User: The target is an N-acetylglutamate synthase-like GNAT family acetyltransferase from Oikeobacillus pervagus.

Target sequence: MLKTIRKASEKDVDRIMKFLQEAKVSTADVDSQLHPFLLLESDNGEVLATLGIHMQEGKGLLRSLVISPCVEQYEVVALFREAFKFAVEERLEKIYLYTKLNSAVDFFHLLGFQKVDVDDSPSFVKSYKQFSEAILMEKSFSV

Starting minibinder: MNKKLLELIFKYLMSPEMLLKYDSESIRKKEEGDRTYIVFRFRNKKTGKGRKIIFAFDKNGPELVEDN

Predicted complex (target, then binder):
């Protein structure tokens, strides 16, 4: 099956909100049109994965990563590639993500993330910690 | 999933040329016998021209088979 990857536009807001709600993920970032979203879609126009990017002070926080079961790992790699492209275009020094799944840590290591101490992270990144067991991971970009 | 395949895909798609010049467009999987093909399509941000990159893998490992 053919899948497409693109940056969301205003027309996609309702579809993203529904997708996040069905996954029981916060929609607060979607209500802010200041934060870009990336989409993976089926050829029927269904949302299959989302990835939001929250930027502040030359840093980024990847949020609202939701992946349908039918999505393959190389498709997730491509979704993150688009996020890294955006981070480079915006000249971000570092990007962050939280994960609560130890099994996902190896995948994020493949993508160039590493575990970091939450206490050493920017204050806005600390403010997004939702779970005590969450693992904070960081990727740096060359300046 | 084959970790070597993911590493090959990531390294190729994250090259400076790919990041600077190309937006992702589509992905398709195609299976022929024992081989799996992953077809990526990109679009040049300035010219709008398409670029197709195909990876294949089987029990002998992954390889890049096309870049047009």
């Amino acid at each position: 099956m053919l899948k497409t990857i693109r940056k969301a536009s205003e027309k996609d807001v309702d579809r993203i909100m529904k997708f996040l709600q069905e996954a029981k993920v916060s929609t607060a970032d979607v209500d802010s049109q200041l934060h870009p979203f990336l989409l993976l879609e089926s050829d029927n126009g269904e949302v299959l994965a989302t990835l939001g990017i929250h930027m502040q002070e030359g840093k980024g926080l990847l949020r609202s990563l939701v992946i349908s079961p039918c999505v393959e790992q190389y498709e997730v790699v491509a979704l993150f590639r688009e996020a890294f492209k955006f981070a480079v275009e915006e000249r971000l020094e570092k990007i962050y993500l939280y994960t609560k799944l130890n099994s996902a840590v190896d995948f994020f290591h493949l993508l160039g993330f590493q575990k970091v101490d939450v206490d050493d992270s920017p204050s806005f990144v600390k403010s997004y910690k939702q779970f005590s067991e969450a693992i904070l991971m960081e990727k740096s970009f060359s300046v | 999933m084959n970790k070597k395949l993911l590493e090959l895909i990531f390294k190729y798609l994250m090259s400076p040329e790919m990041l600077l010049k190309y937006d992702s467009e589509s992905i398709r999987k195609k299976e022929e016998g024992d081989r799996t093909y992953i077809v990526f399509r990109f679009r040049n941000k300035k010219t709008g021209k398409g670029r197709k990159i195909i990876f294949a893998f089987d029990k002998n490992g992954p390889e890049l088979v096309e870049d047009n």

Model: All structures and binding effects here are computed rather than measured.

User: Is the first candidate, with binder mutations Leu13Trp and Tyr22Asp, likely to bind more strongly?

Model: No, it probably binds more weakly. In the binder's first helix, Trp13 lies against target Val77, Ala78 and Arg81 but gives up leucine's backbone hydrogen bond to Arg81. Asp22, on the first strand, keeps its own backbone bond to that arginine. Binder Met14 and Leu19 also lose their packing there, so the bulky ring may disturb the fit, though neither mutation is tested alone. The starting sequence remains the working design.

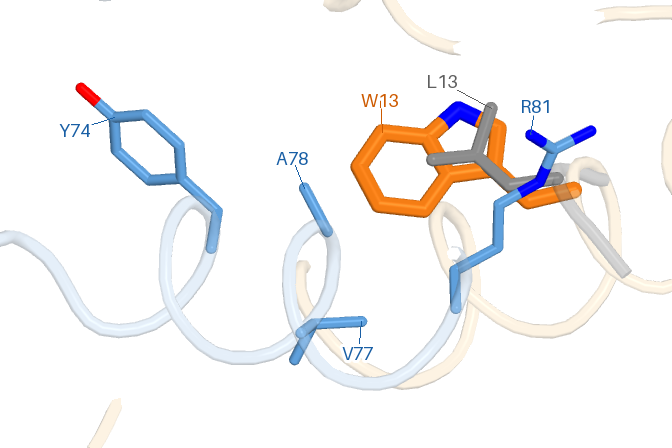
Leu13Trp, with the old side chain gray, the new one orange and target Tyr74, Val77, Ala78 and Arg81 blue. These views use one predicted model apiece and draw its polar contacts as dashes; a bond that most other predictions lack is treated as absent in the text.

User: Should Ile9Thr be avoided?

Model: Yes, predicted binding drops. Ile9 only grazes target Tyr74 and Val77, whereas threonine settles against Val77. Despite some gains elsewhere, binder Leu6 loses target Gln73 and Tyr74, and binder Glu7 loses target Leu110, suggesting that the first helix sits less well.

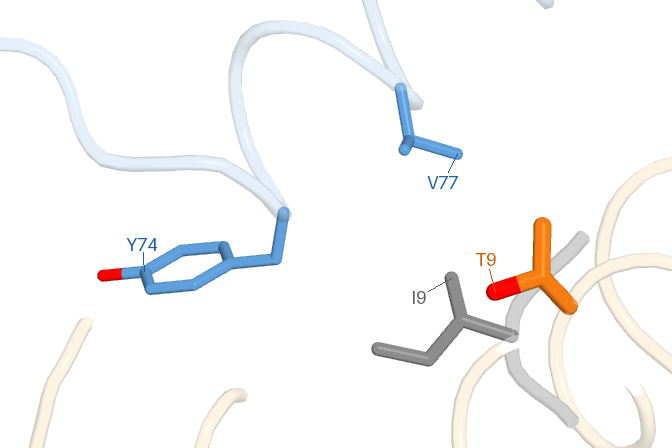
Ile9Thr beside target Tyr74 and Val77.

User: How would you characterise the impact of Lys29Phe on the bound state?

Model: The modelled bound state is greatly destabilised. This strand position trades its salt bridge with target Glu72 for a backbone bond to target Lys3 and broad packing, including target Ile5, Leu40 and Ala78. The binder shifts, and its Phe10 loses target Val77 and Phe84. Accommodating the ring apparently compromises the fit elsewhere.

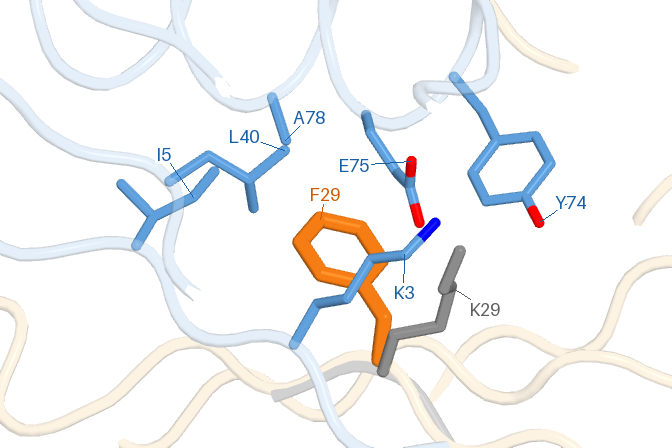
Lys29Phe, with the old binder laid onto the new pose, among target Lys3, Ile5, Leu40 and Tyr74.

User: Is Arg28Trp expected to be affinity-enhancing or affinity-reducing?

Model: It is expected to be neither. Both side chains rest on target Leu2, and the ring finds no additional partner. Arg28 stays.

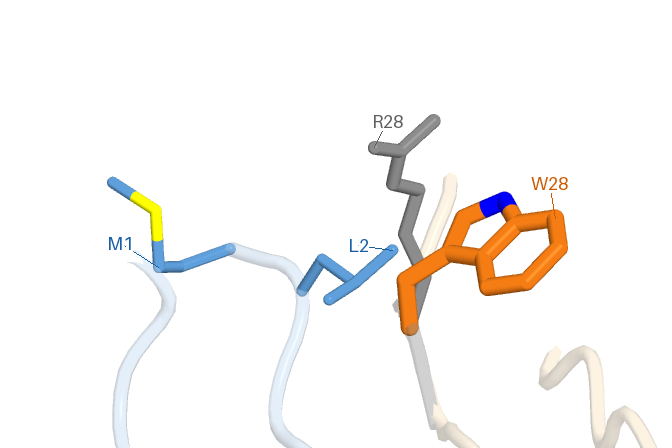
Arg28Trp near target Met1 and Leu2.

User: Is Met1Arg with Ser26Gly likely to strengthen binding?

Model: No, the pair is probably neutral and is not kept. At the binder's tip, Arg1 loses methionine's packing against target Gln73 and Tyr74. On the strand, Gly26 only skims target Leu2, where serine rests. These contacts seem dispensable.

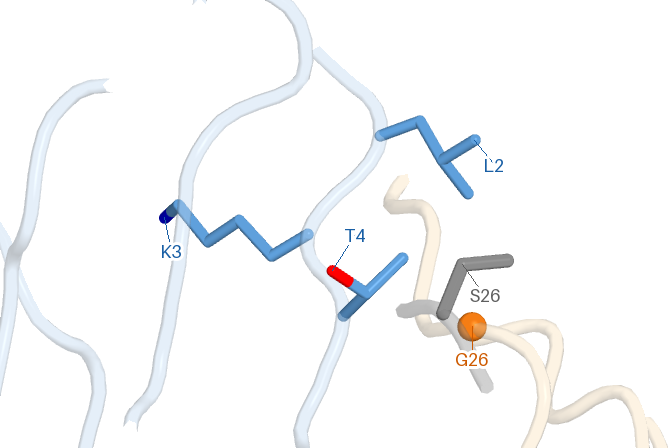
Ser26Gly alongside target Leu2, Lys3 and Thr4.

User: Should Asp23His be avoided?

Model: Not necessarily; it is predicted to be neutral. On the binder strand, Asp23 forms a salt bridge with target Lys85 but sits near target Glu82 and Glu89. Histidine simply leans on Lys85, so lost attraction and relieved repulsion may cancel. Asp23 stays.

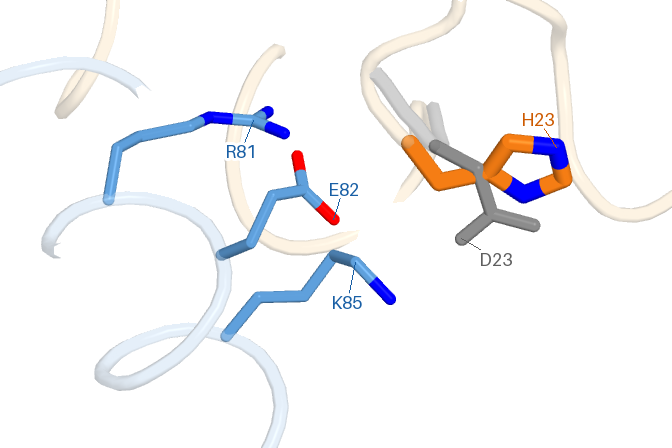
Asp23His with target Arg81, Glu82 and Lys85.

User: How do Leu6Tyr and Lys45Met together affect the bound state?

Model: It is predicted to be destabilised. Tyr6 keeps leucine's contacts with target Gln73 and Leu110 but loses Tyr74. In a binder loop, Met45 replaces repulsion from target Lys85 with packing, yet forfeits the salt bridge to target Glu89. Either loss could be responsible.

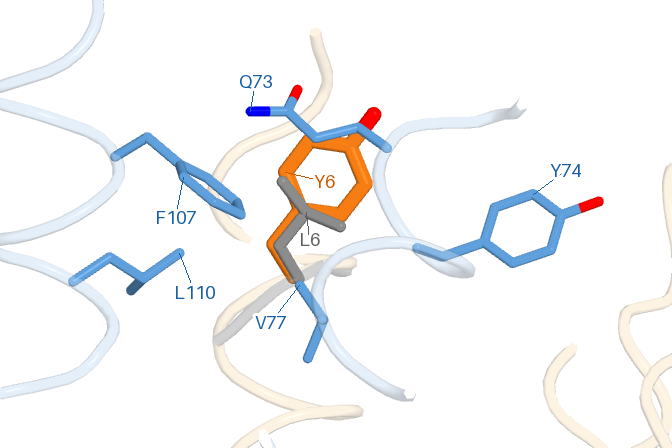
Leu6Tyr among target Gln73, Tyr74, Val77 and Leu110.

User: Is Ile27Met expected to enhance or reduce affinity?

Model: It is expected to enhance it. Met27 preserves the strand's backbone pairing with target Lys3 and its contacts with target Ile5, Tyr74 and Glu75, while adding packing against Lys3 and Ala78. The longer, unbranched side chain plausibly fits better between the target's strand and helix. Binder Lys29 also gains a backbone hydrogen bond to target Tyr74, although binder Ser24 loses hydrogen bonds. This candidate becomes the working design.

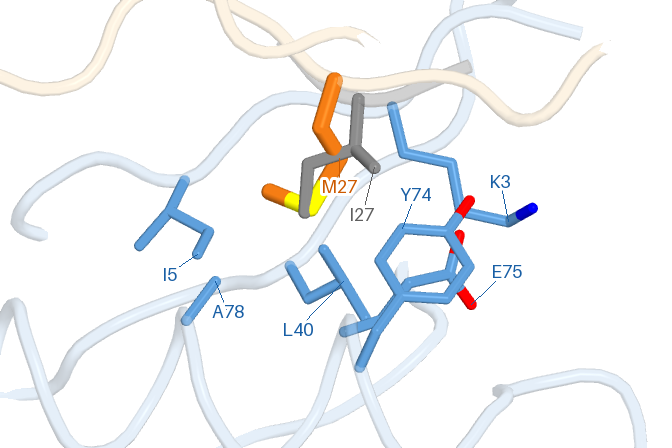
Ile27Met among target Lys3, Ile5, Tyr74, Glu75 and Ala78.

User: Is Leu19Tyr with Asp23Glu likely to strengthen binding?

Model: No, it probably weakens it. In the binder's second helix, Tyr19 keeps target Lys85 and reaches Val88, but leaves Arg81. Glu23 retains the negative charge yet loses the Lys85 salt bridge, perhaps because its extra length misplaces that charge. The two effects cannot be separated.

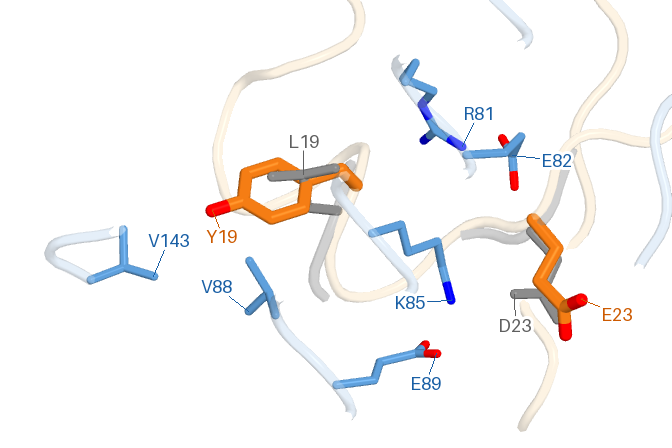
Leu19Tyr and Asp23Glu facing target Arg81, Glu82, Lys85 and Val88.

User: Should Phe10Leu with Lys29His be avoided?

Model: Yes, computed binding falls. Leu10 holds target Val77, Leu110 and Leu111 but no longer reaches Phe84. His29 hydrogen-bonds to target Tyr74 but lacks the salt bridge to Glu72, and binder Met27 loses its Tyr74 contact. The missing bridge echoes Lys29Phe, though either mutation could contribute.

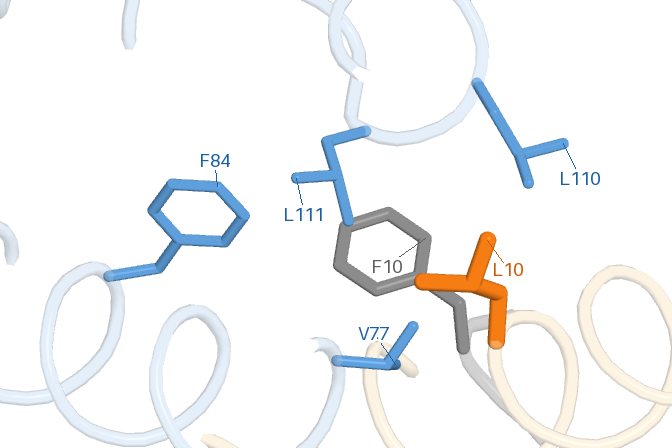
Phe10Leu with target Val77, Phe84, Leu110 and Leu111.

User: How would you characterise the impact of Phe10Glu with Met14Ser?

Model: The modelled bound state is stabilised, and both mutations join Met27 in the working design. Glu10 keeps contact with target Val77, Leu110 and Leu111 but loses Phe84. Ser14 merely brushes target Arg81 and Phe84, where methionine packs. Meanwhile, binder Leu19 gains Phe84, and binder Lys45 escapes the like charge of target Lys85. Less bulk may let the helices settle, but the contacts do not explain why glutamate is tolerated on so hydrophobic a patch, and neither mutation can be credited alone.

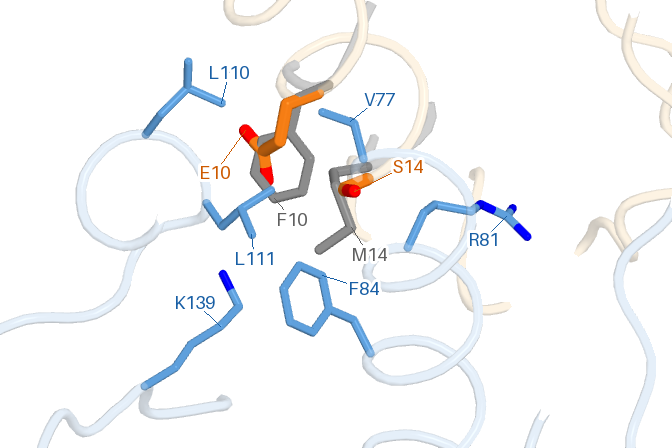
Phe10Glu and Met14Ser opposite target Val77, Arg81, Phe84, Leu110 and Leu111.

User: Is Leu20Ile expected to raise or lower affinity?

Model: It is expected to do neither. Leu20, in the second helix, rests against target Val88, while isoleucine hardly reaches it. That contact appears to matter little, and Leu20 stays.

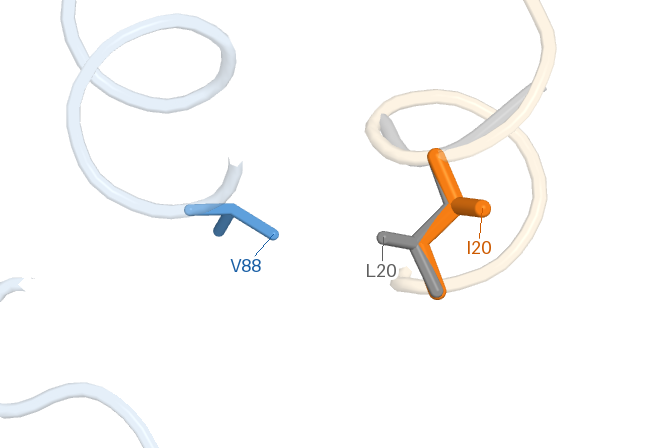
Leu20Ile next to target Val88.

User: Is Glu7Arg likely to strengthen binding?

Model: No, it is probably neutral. Either side chain lies against target Leu110, suggesting that this contact relies on the carbon stem more than the charge. Glu7 is retained.

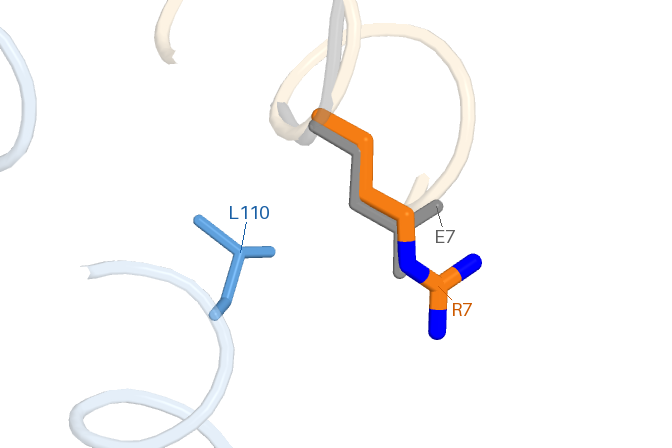
Glu7Arg beside target Leu110.

User: Should Leu19Asn be avoided?

Model: Yes, predicted binding drops sharply. Asparagine makes a hydrogen bond to target Arg81 but surrenders leucine's packing against Arg81, Phe84 and Lys85. Binder Lys45 also comes close to Lys85 again. The aromatic ring and the long stems of those charged target residues probably form a site that suits a hydrophobic partner.

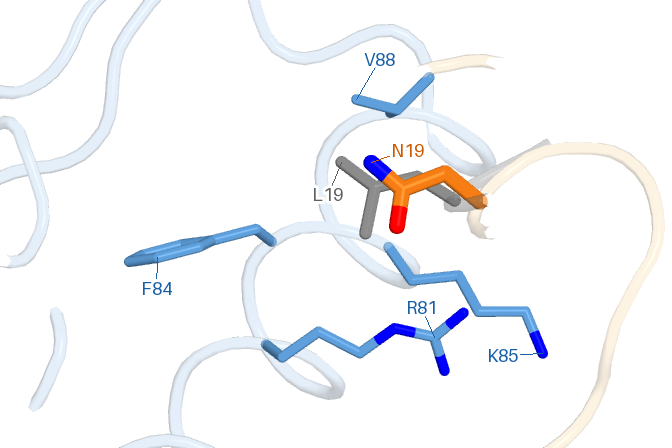
Leu19Asn among target Arg81, Phe84, Lys85 and Val88.

User: What does the binder mutation Lys3Glu do to the bound state?

Model: It is predicted to be essentially unaltered. With either charge, this first-helix position scarcely meets target Leu110, so there seems little to gain or lose. The binder keeps its lysine.

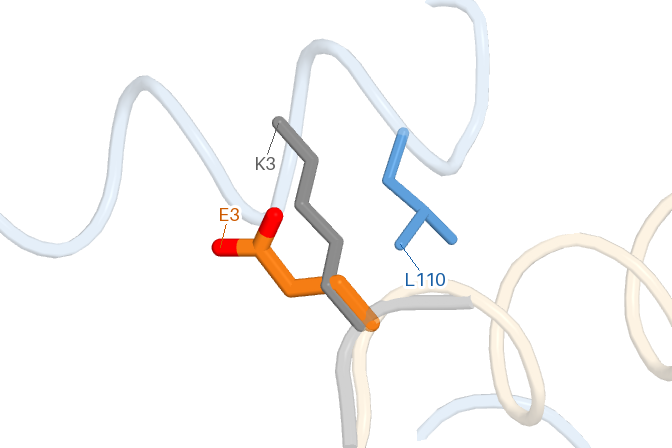
Binder Lys3Glu near target Leu110.

User: Is Ser14Trp with Met18Gly expected to be affinity-enhancing or affinity-reducing?

Model: It is expected to be strongly reducing. Unlike serine, Trp14 presses against target Val77, Arg81, Phe84 and Leu111, but binder Leu6 and Glu7 lose contacts along the same helix. Gly18 preserves the backbone bond to target Arg81. The large ring may displace the first helix, or flexible glycine may loosen the second.

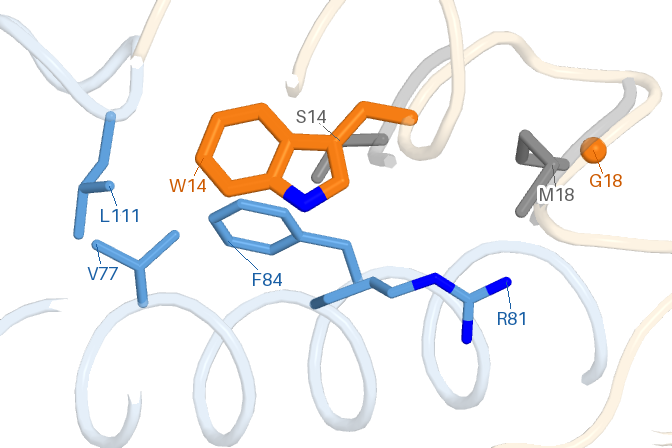
Ser14Trp and Met18Gly with target Val77, Arg81, Phe84 and Leu111.

User: Is Leu6Met likely to strengthen binding?

Model: No, it is probably neutral. Methionine covers target Gln73, Tyr74, Val77 and Leu110 just as leucine does, and binder Met1 loses its contacts at no evident cost. Leu6 stays.

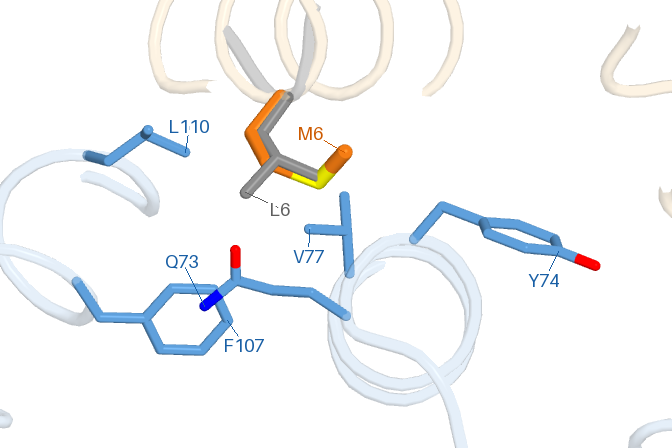
Leu6Met facing target Gln73, Tyr74, Val77 and Leu110.

User: Should Lys29Trp be avoided?

Model: Yes, modelled binding weakens. Tryptophan still touches target Tyr74 but loses the backbone bond to it and the salt bridge to target Glu72. Binder Met27 also loses Tyr74. Every replacement tried at position 29 breaks that bridge, which suggests lysine's charge matters.

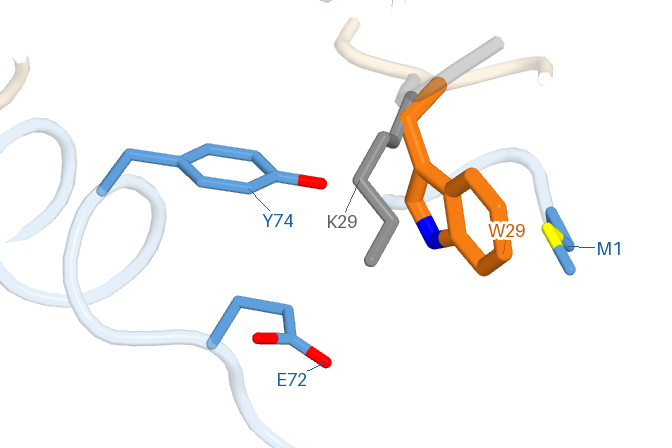
Lys29Trp near target Met1, Glu72 and Tyr74.

User: Which design comes out best overall?

Model: The candidate carrying Phe10Glu, Met14Ser and Ile27Met does. It is predicted to bind better than the start, and its interface is modelled with confidence.

Final sequence: MNKKLLELIEKYLSSPEMLLKYDSESMRKKEEGDRTYIVFRFRNKKTGKGRKIIFAFDKNGPELVEDN

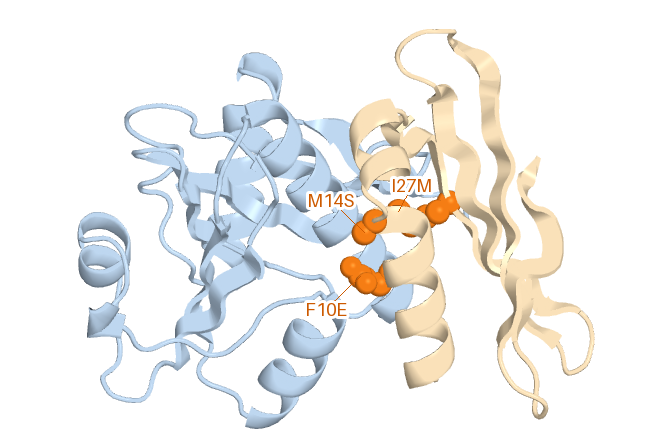
The final complex, with the target pale blue, the binder pale orange and the side chains changed by Phe10Glu, Met14Ser and Ile27Met as orange spheres.

User: What does this target want from a binder?

Model: The predictions favor a binder strand that pairs with target Lys3, with a flexible hydrophobic Met27 reaching target Ile5 and Ala78 and a positive Lys29 beside target Glu72. On the helices, they favor aliphatic Leu19 against target Arg81, Phe84 and Lys85, and leucine or methionine at position 6 against target Tyr74 and Leu110. Binder Glu10 and Ser14 are favored as a pair. Backbone bonds from binder positions 13, 18 and 22 hold target Arg81, while binder Asp23 and Lys45 complement target Lys85 and Glu89.

The predictions argue against aromatic residues at binder position 29 and a small polar one like asparagine at 19. Large rings at 6, 13, 14 and 19 are also suspect, though seen only in paired mutations. Extra local packing tends not to pay when it costs established contacts elsewhere.